# Swapping residues in a nanobody against proteasome assembly chaperone 3

The target is proteasome assembly chaperone 3 from Nitrososphaeria.

Target sequence: MLIEKEFTVASRSFRLRLLKYANGCVLSLSEGSEDRLAGLHLTLKQEKNLTSTTIIPDRYGEVLLEILGQILANHISGILITTLYLRSTLSSEEVSQILNNLNSILSGPTKS

Starting nanobody, numbered sequentially along the chain: QVQLVESGGGLVQAGGSLRLSCAASGYTDSILYVGWYRQAPGKERELVAGILFGGGGTYYADSVKGRFTISRDNAKNTVYLQMNSLKPEDTAVYYCAALVQLGGYKMYWGQGTQVTVSS

Predicted structure:
Amino acid sequence: MLIEKEFTVASRSFRLRLLKYANGCVLSLSEGSEDRLAGLHLTLKQEKNLTSTTIIPDRYGEVLLEILGQILANHISGILITTLYLRSTLSSEEVSQILNNLNSILSGPTKS
Amino acid sequence: QVQLVESGGGLVQAGGSLRLSCAASGYTDSILYVGWYRQAPGKERELVAGILFGGGGTYYADSVKGRFTISRDNAKNTVYLQMNSLKPEDTAVYYCAALVQLGGYKMYWGQGTQVTVSS
């Protein structure tokens, strides 16, 4: 099952894609009109156990990549794959809005 | 709401050390991440170091690796940035920021503390 969301923060456009599987998911965040892969992170969530590693680091979204994995693990168990492509570093507002958009596709609409 | 207060900035000679503190209050159990950021005159604000509260690791910008250490108090309400071997290029206003989840995600910022490293 694929869920997509496009949004804009301060003139930068983003697209989230969440592909759900019976035993996990693939989440991608891409900036701009073209879907690209750059950072790659793996999270393994089984019951209360969480193990994660960054497979391909990203100079613009290294912290965000880890945060995305932790948020996914609060909602989805199994093999959680996260990838992202960013054109430049993110402001705090951009980080917050990206995470709020992710939350809306994981938990339903956010009230902000 | 979360409130953050930075302290520990000042003037120091190159090669010296400073320890910054970020004291958090309000909804502190909802903090997921705290980062130290800095902004030098004429530059964009940049992430210097970060710590994930949910069992993740720490992050350091390449320019500060081996010199700066981020740590967290056992009480979970204060995050520190130990800055060793300071260089003039470390001169900036340093801010702490907390990513908080209360229904939605929001970054809260402190007021900033000035660090000036003289040669």
């Amino acid at each position: 099952m694929l869920i997509e969301k496009e949004f804009t923060v301060a003139s930068r456009s983003f697209r989230l894609r969440l592909l759900k599987y019976a035993n996990g998911c693939v989440l991608s965040l891409s900036e701009g009109s073209e879907d690209r892969l750059a950072g790659l992170h793996l999270t393994l969530k089984q019951e209360k156990n969480l193990t994660s590693t960054t497979i391909i680091p990203d100079r613009y979204g290294e912290v965000l990549l880890e945060i995305l994995g932790q948020i996914l693990a609060n909602h989805i168990s199994g093999i959680l794959i996260t990838t992202l492509y960013l054109r430049s570093t993110l402001s705090s507002e951009e980080v917050s809005q990206i995470l709020n958009n992710l939350n809306s596709i994981l938990s339903g609409p956010t009230k902000s | 709401q979360v409130q953050l207060v930075e302290s520990g900035g000042g003037l120091v000679q190159a090669g010296g050390s400073l320890r910054l503190s970020c004291a958090a209050s309000g909804y502190t159990d909802s903090i997921l991440y705290v980062g130290w950021y800095r902004q030098a005159p004429g530059k964009e604000r940049e992430l210097v170091a970060g710590i994930l509260f949910g069992g993740g690791g720490t992050y350091y910008a390449d320019s500060v690796k081996g010199r700066f250490t981020i740590s967290r108090d056992n009480a979970k309400n204060t995050v520190y940035l130990q800055m060793n071997s300071l260089k003039p290029e470390d001169t900036a206003v340093y801010y702490c920021a907390a990513l908080v989840q209360l229904g939605g995600y929001k970054m809260y910022w402190g007021q900033g503390t000035q660090v000036t490293v003289s040669s």

All structures and binding effects here come from computation, not measurement.

## Y105D

Problem: Is Y105D, in CDR3, likely to harm binding?

Solution: Yes, likely very harmful. Y105 rests against the target's I71, L99, N100 and N103, and its backbone hydrogen-bonds to N100. The mutant has no reliable pose, perhaps because a short, charged aspartate cannot cover that partly hydrophobic patch. The starting design remains the incumbent.

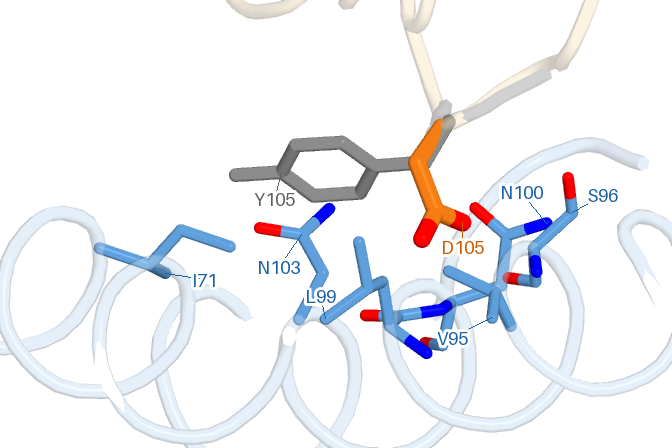
Y105D overlaid on the earlier pose near I71, L99 and N100, with the old side chain gray, the new one orange and target residues blue. Each close-up shows one of several predicted models, with close polar atoms joined by dashes; the discussion ignores those that don't recur across predictions.

## Y105F

Problem: Assess whether Y105F damages binding.

Solution: It does; predicted binding suffers. Only a hydroxyl goes, yet the mutant cannot be docked with confidence, leaving no contacts to explain why.

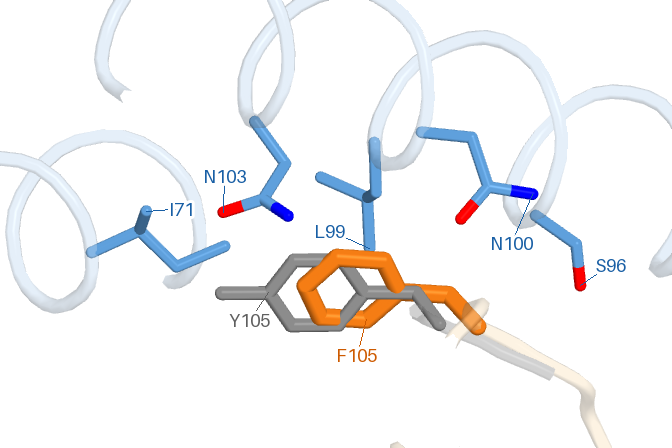
Y105F beside the target's I71, L99 and N100.

## Y105F and K106A

Problem: If built, would Y105F with K106A beat the incumbent?

Solution: Probably not; it would fall short. F105 keeps all the tyrosine's contacts, and A106 only grazes the target's S96, as the lysine does. The contacts leave the drop unexplained.

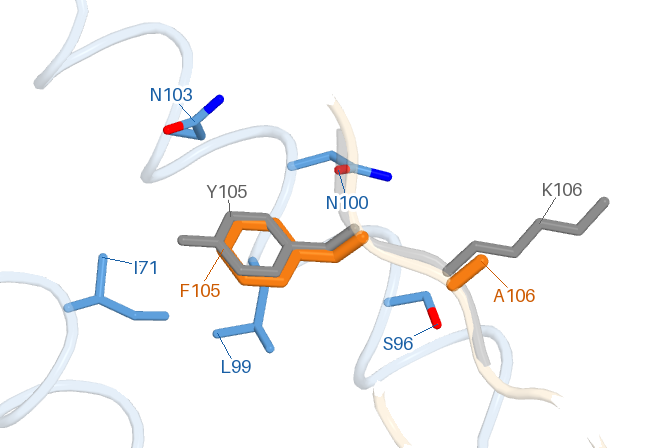
Y105F and K106A near the target's I71, S96 and L99.

## G104E and Y105S

Problem: Is G104E with Y105S an upgrade?

Solution: No, a large predicted downgrade, with no trustworthy pose. G104 only brushes the target's N100. Losing the glycine's flexibility or the neighboring ring could each be responsible.

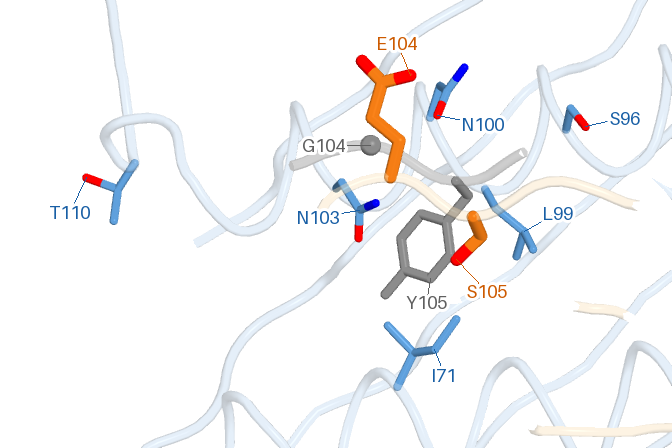
G104E and Y105S near the target's L99, N100 and N103.

## M107F

Problem: Is M107F, in CDR3, likely to hurt binding?

Solution: No, likely a large benefit. M107 lies against the target's S92 and makes a backbone hydrogen bond to S96. F107 loses that bond but reaches V95 as well as S92, suggesting that a broad, rigid ring covers this helix better. This mutant becomes the incumbent.

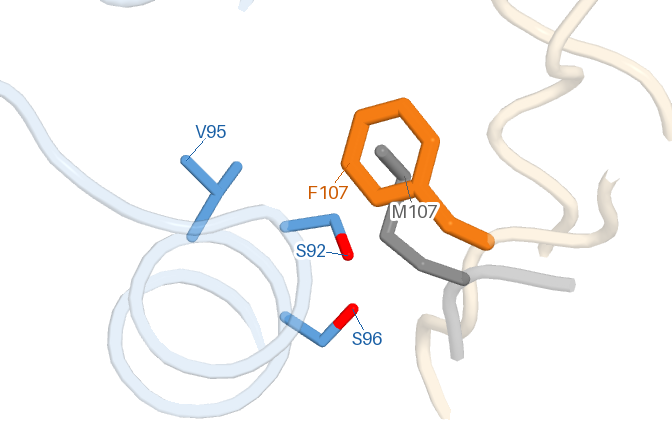
M107F beside the target's S92, V95 and S96.

## F53Y

Problem: Assess whether F53Y, in CDR2, weakens binding.

Solution: It doesn't; predicted binding is stable. F53 has no consistent target contact, and tyrosine only skims the target's Q70. With little gained, the incumbent stays.

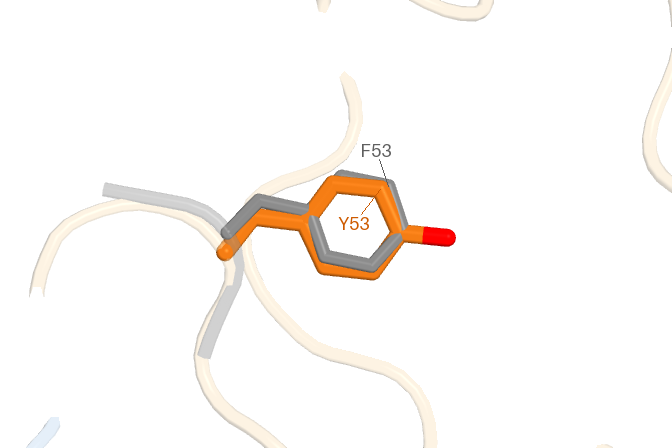
F53Y, with no target residue close enough to draw.

## Y59R

Problem: Would a Y59R mutant outdo the incumbent?

Solution: Probably not; they'd be even. In CDR2, Y59 leans on the target's E62 and V63. Arginine forms a salt bridge with E62 but gives up V63, and the two effects may cancel. Y59 stays.

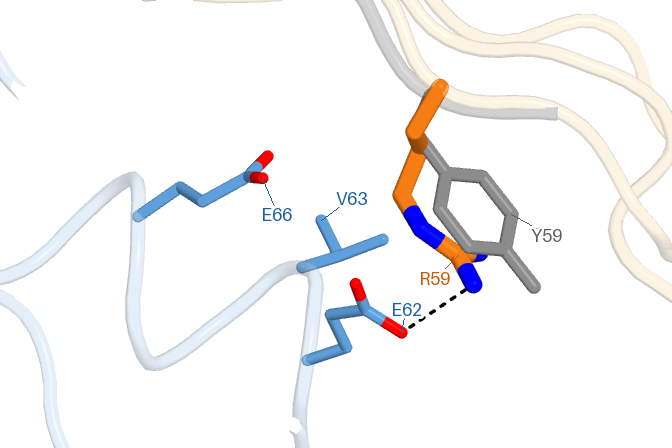
Y59R beside the target's E62, V63 and E66.

## L52W

Problem: Is L52W, in CDR2, an upgrade?

Solution: No, a steep predicted downgrade. Tryptophan keeps the leucine's contacts with the target's E66, I67 and Q70 and adds a hydrogen bond to E66. However, the binder's Y33 loses its contact with I67, so the double ring may be too bulky.

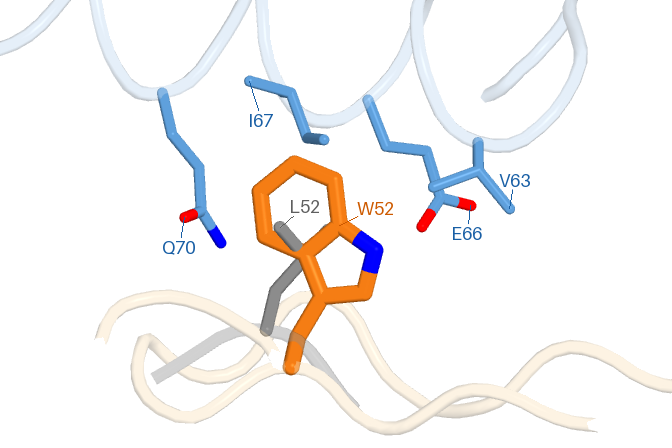
L52W beside the target's E66, I67 and Q70.

## Y33V and G57H

Problem: Is Y33V with G57H likely to be harmful?

Solution: Yes, likely harmful. In CDR1, Y33 covers the target's V63 and I67, which valine scarcely reaches. H57 sits against the target's E66 more fully than glycine, but the binder's L52 loses I67. Thinner hydrophobic packing is a plausible cause, though the swaps are not separated.

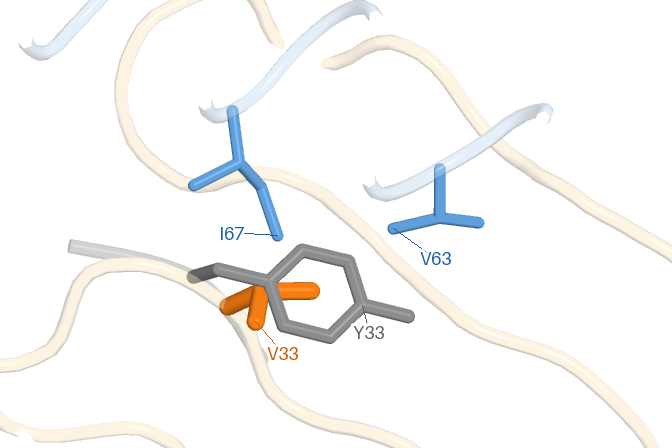
Y33V beside the target's V63 and I67.

## L32F and L99F

Problem: Assess whether L32F with L99F damages binding.

Solution: It does; predicted binding suffers badly, and no dependable pose emerges. The binder's L32 has no stable contact, while its L99 nestles against the target's I67 and L99. A ring might crowd that spot, but either swap could be at fault.

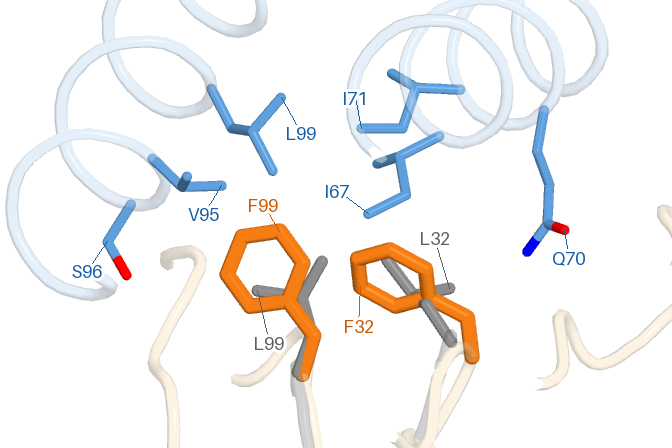
L32F and L99F overlaid on the earlier pose near the target's I67, Q70 and L99.

## L52R and Y105F

Problem: If built, would L52R with Y105F beat the incumbent?

Solution: Probably not; it would fall far short. R52 still meets the target's E66 and I67, adding a salt bridge to E66 and a hydrogen bond to Q70. F105 keeps the tyrosine's contacts. Placing a charge beside I67 may cost more than the new bonds repay, though L52R is not tested alone.

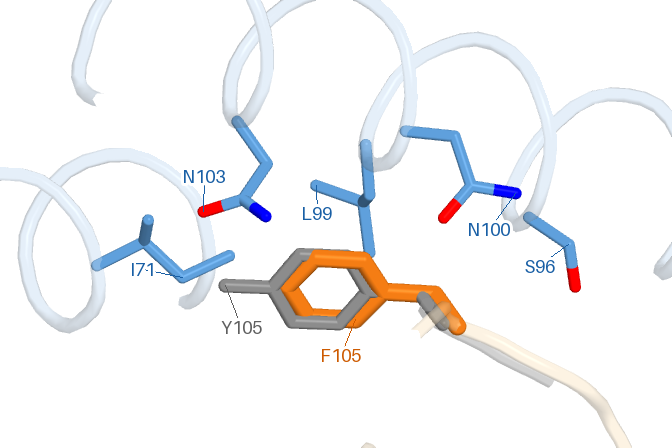
Y105F beside the target's I71, L99 and N103.

## L52F and G55T

Problem: Is L52F with G55T an upgrade?

Solution: Yes, a predicted upgrade. F52 keeps the target's E66 and I67 and trades Q70 for hydrophobic V63. Where G55 only grazes the target's L50 and Q70, T55 settles against L50, hydrogen-bonds to E66 and makes a backbone hydrogen bond to Q70. Either swap may contribute, and both join F107 in the new incumbent.

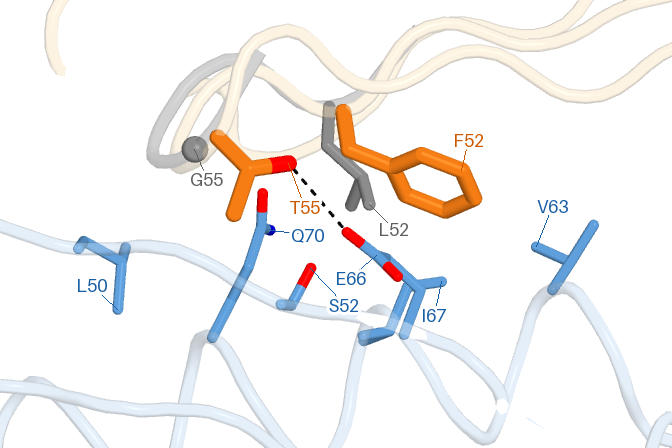
L52F and G55T near the target's L50, V63, E66, I67 and Q70.

## Y105F

Problem: Is Y105F likely to harm this incumbent's binding?

Solution: No, likely neutral. Packing against the target's I71, L99, N100 and N103 persists, as does the backbone bond to N100. The same swap sets back the starting design, so the improved interface may be more forgiving. Y105 stays.

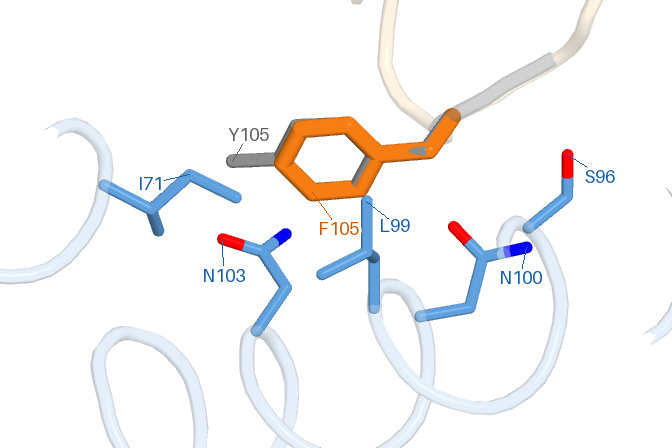
Y105F beside the target's I71, L99 and N100.

## G57R and Y105F

Problem: Assess whether G57R with Y105F impairs binding.

Solution: It doesn't; predicted binding holds steady. G57 has no lasting contact, whereas R57 lies against the target's S52 and E66, forms a salt bridge with E66, and hydrogen-bonds to the target's T54 and S52 backbone. F105 changes no contacts. Ordering and desolvating arginine may offset its bonds. Neither swap is kept.

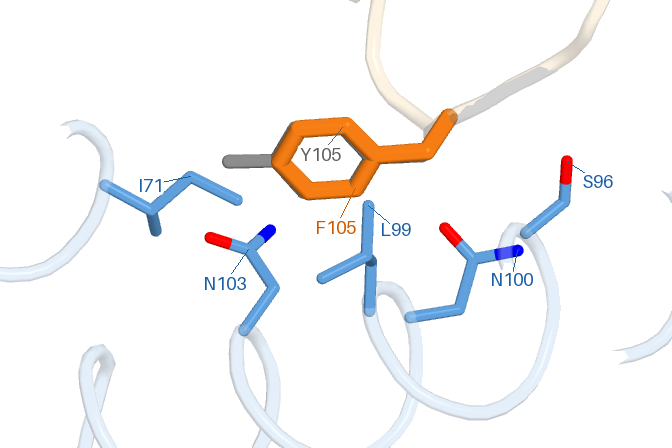
Y105F near the target's L99, N100 and N103.

## L32W

Problem: Would an L32W mutant, in CDR1, beat the incumbent?

Solution: Probably not; it would fall short. In the incumbent, L32 makes a backbone hydrogen bond to the target's Q70. Tryptophan instead presses on Q70, I71 and N74, and both that bond and the binder's T55 backbone bond to Q70 disappear. Its bulk may nudge the loops out of place.

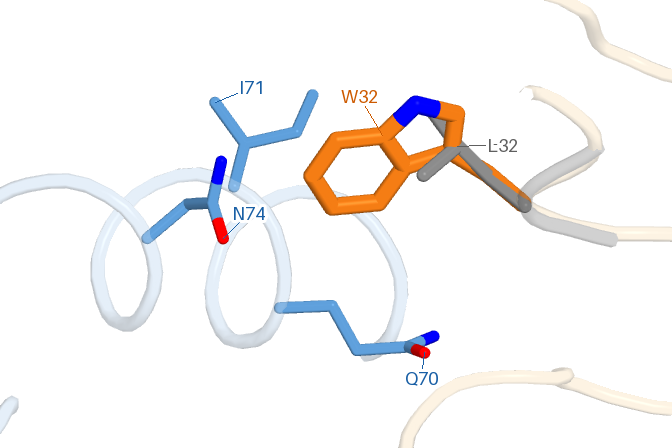
L32W beside the target's Q70, I71 and N74.

## F52T

Problem: Is F52T an upgrade?

Solution: No, a predicted downgrade. Phenylalanine spans the target's V63, E66 and I67, while threonine only skims E66, I67 and Q70. It seems too small and polar to fill the space.

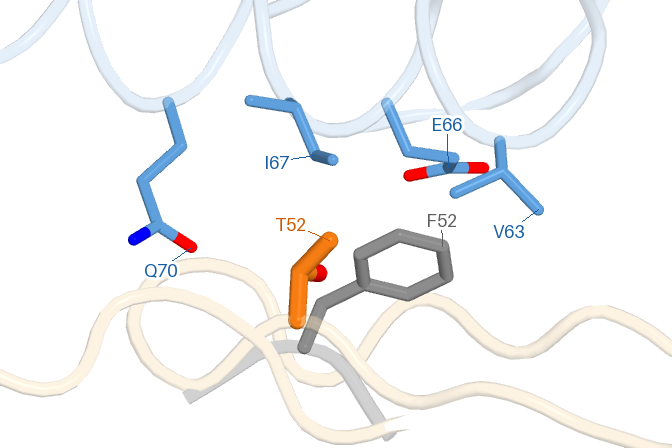
F52T beside the target's V63, E66, I67 and Q70.

## F52Y and K106E

Problem: Is F52Y with K106E likely to be harmful?

Solution: Yes, likely harmful. Y52 meets the same target residues as F52, E106 brushes the target's S96 as lysine does, and the binder's Y105 even gains a backbone hydrogen bond to S96. The contacts do not reveal whether the added hydroxyl or the reversed charge is responsible.

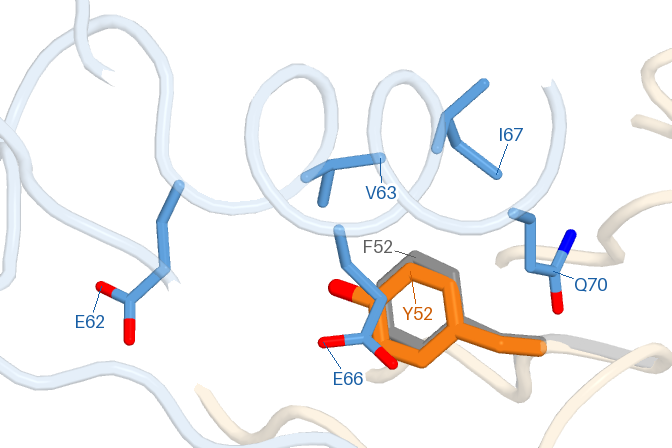
F52Y beside the target's V63, E66 and I67.

## Y33F and Y105F

Problem: Assess whether Y33F with Y105F damages binding.

Solution: It doesn't; predicted binding is stable. F33 still covers the target's V63 and I67, and F105 retains the tyrosine's contacts. Here the rings appear to matter more than their hydroxyls. The incumbent stays.

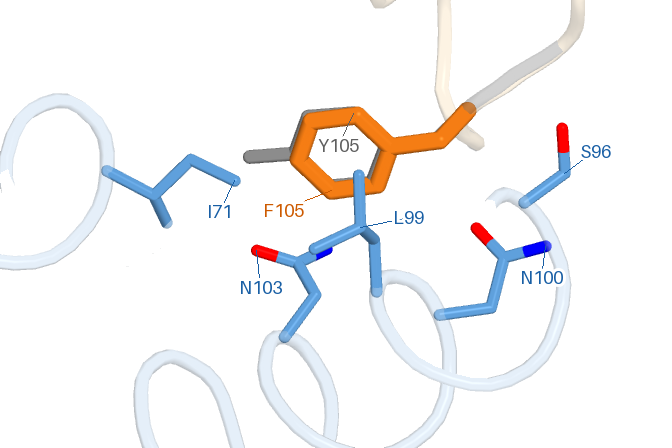
Y105F beside the target's I71, L99 and N103.

## What this target wants

The best design carries L52F, G55T and M107F. It has a confidently modelled interface and is predicted to bind far better than the start.

Its sequence: QVQLVESGGGLVQAGGSLRLSCAASGYTDSILYVGWYRQAPGKERELVAGIFFGTGGTYYADSVKGRFTISRDNAKNTVYLQMNSLKPEDTAVYYCAALVQLGGYKFYWGQGTQVTVSS

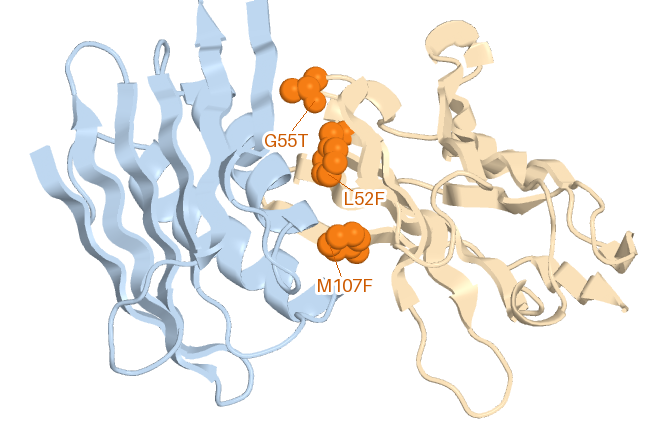
The final complex, with the target pale blue, the binder pale orange and the changed side chains as orange spheres.

The predictions favor hydrophobic cover over the target's helices. On the binder, that means an aromatic ring at 33 and phenylalanine at 52 against the target's V63 and I67, leucine at 99 against the target's I67 and L99, and phenylalanine at 107 against S92 and V95. Position 105 needs a ring over the target's I71 and L99, with tyrosine the safer choice.

Around this core, the favored design has threonine at 55 reaching the target's L50 and E66, and backbone hydrogen bonds from binder positions 32, 54 and 55 to the target's Q70. Binder position 59 accepts tyrosine or arginine beside the target's E62.

The predictions argue against tryptophan at 32 or 52 and small polar residues at 52 or 105. More tentatively, since these come in paired swaps, they disfavor valine at 33, arginine at 52 and phenylalanine at 99. None of the mutants that add a salt bridge to the target's E62 or E66 improves predicted binding.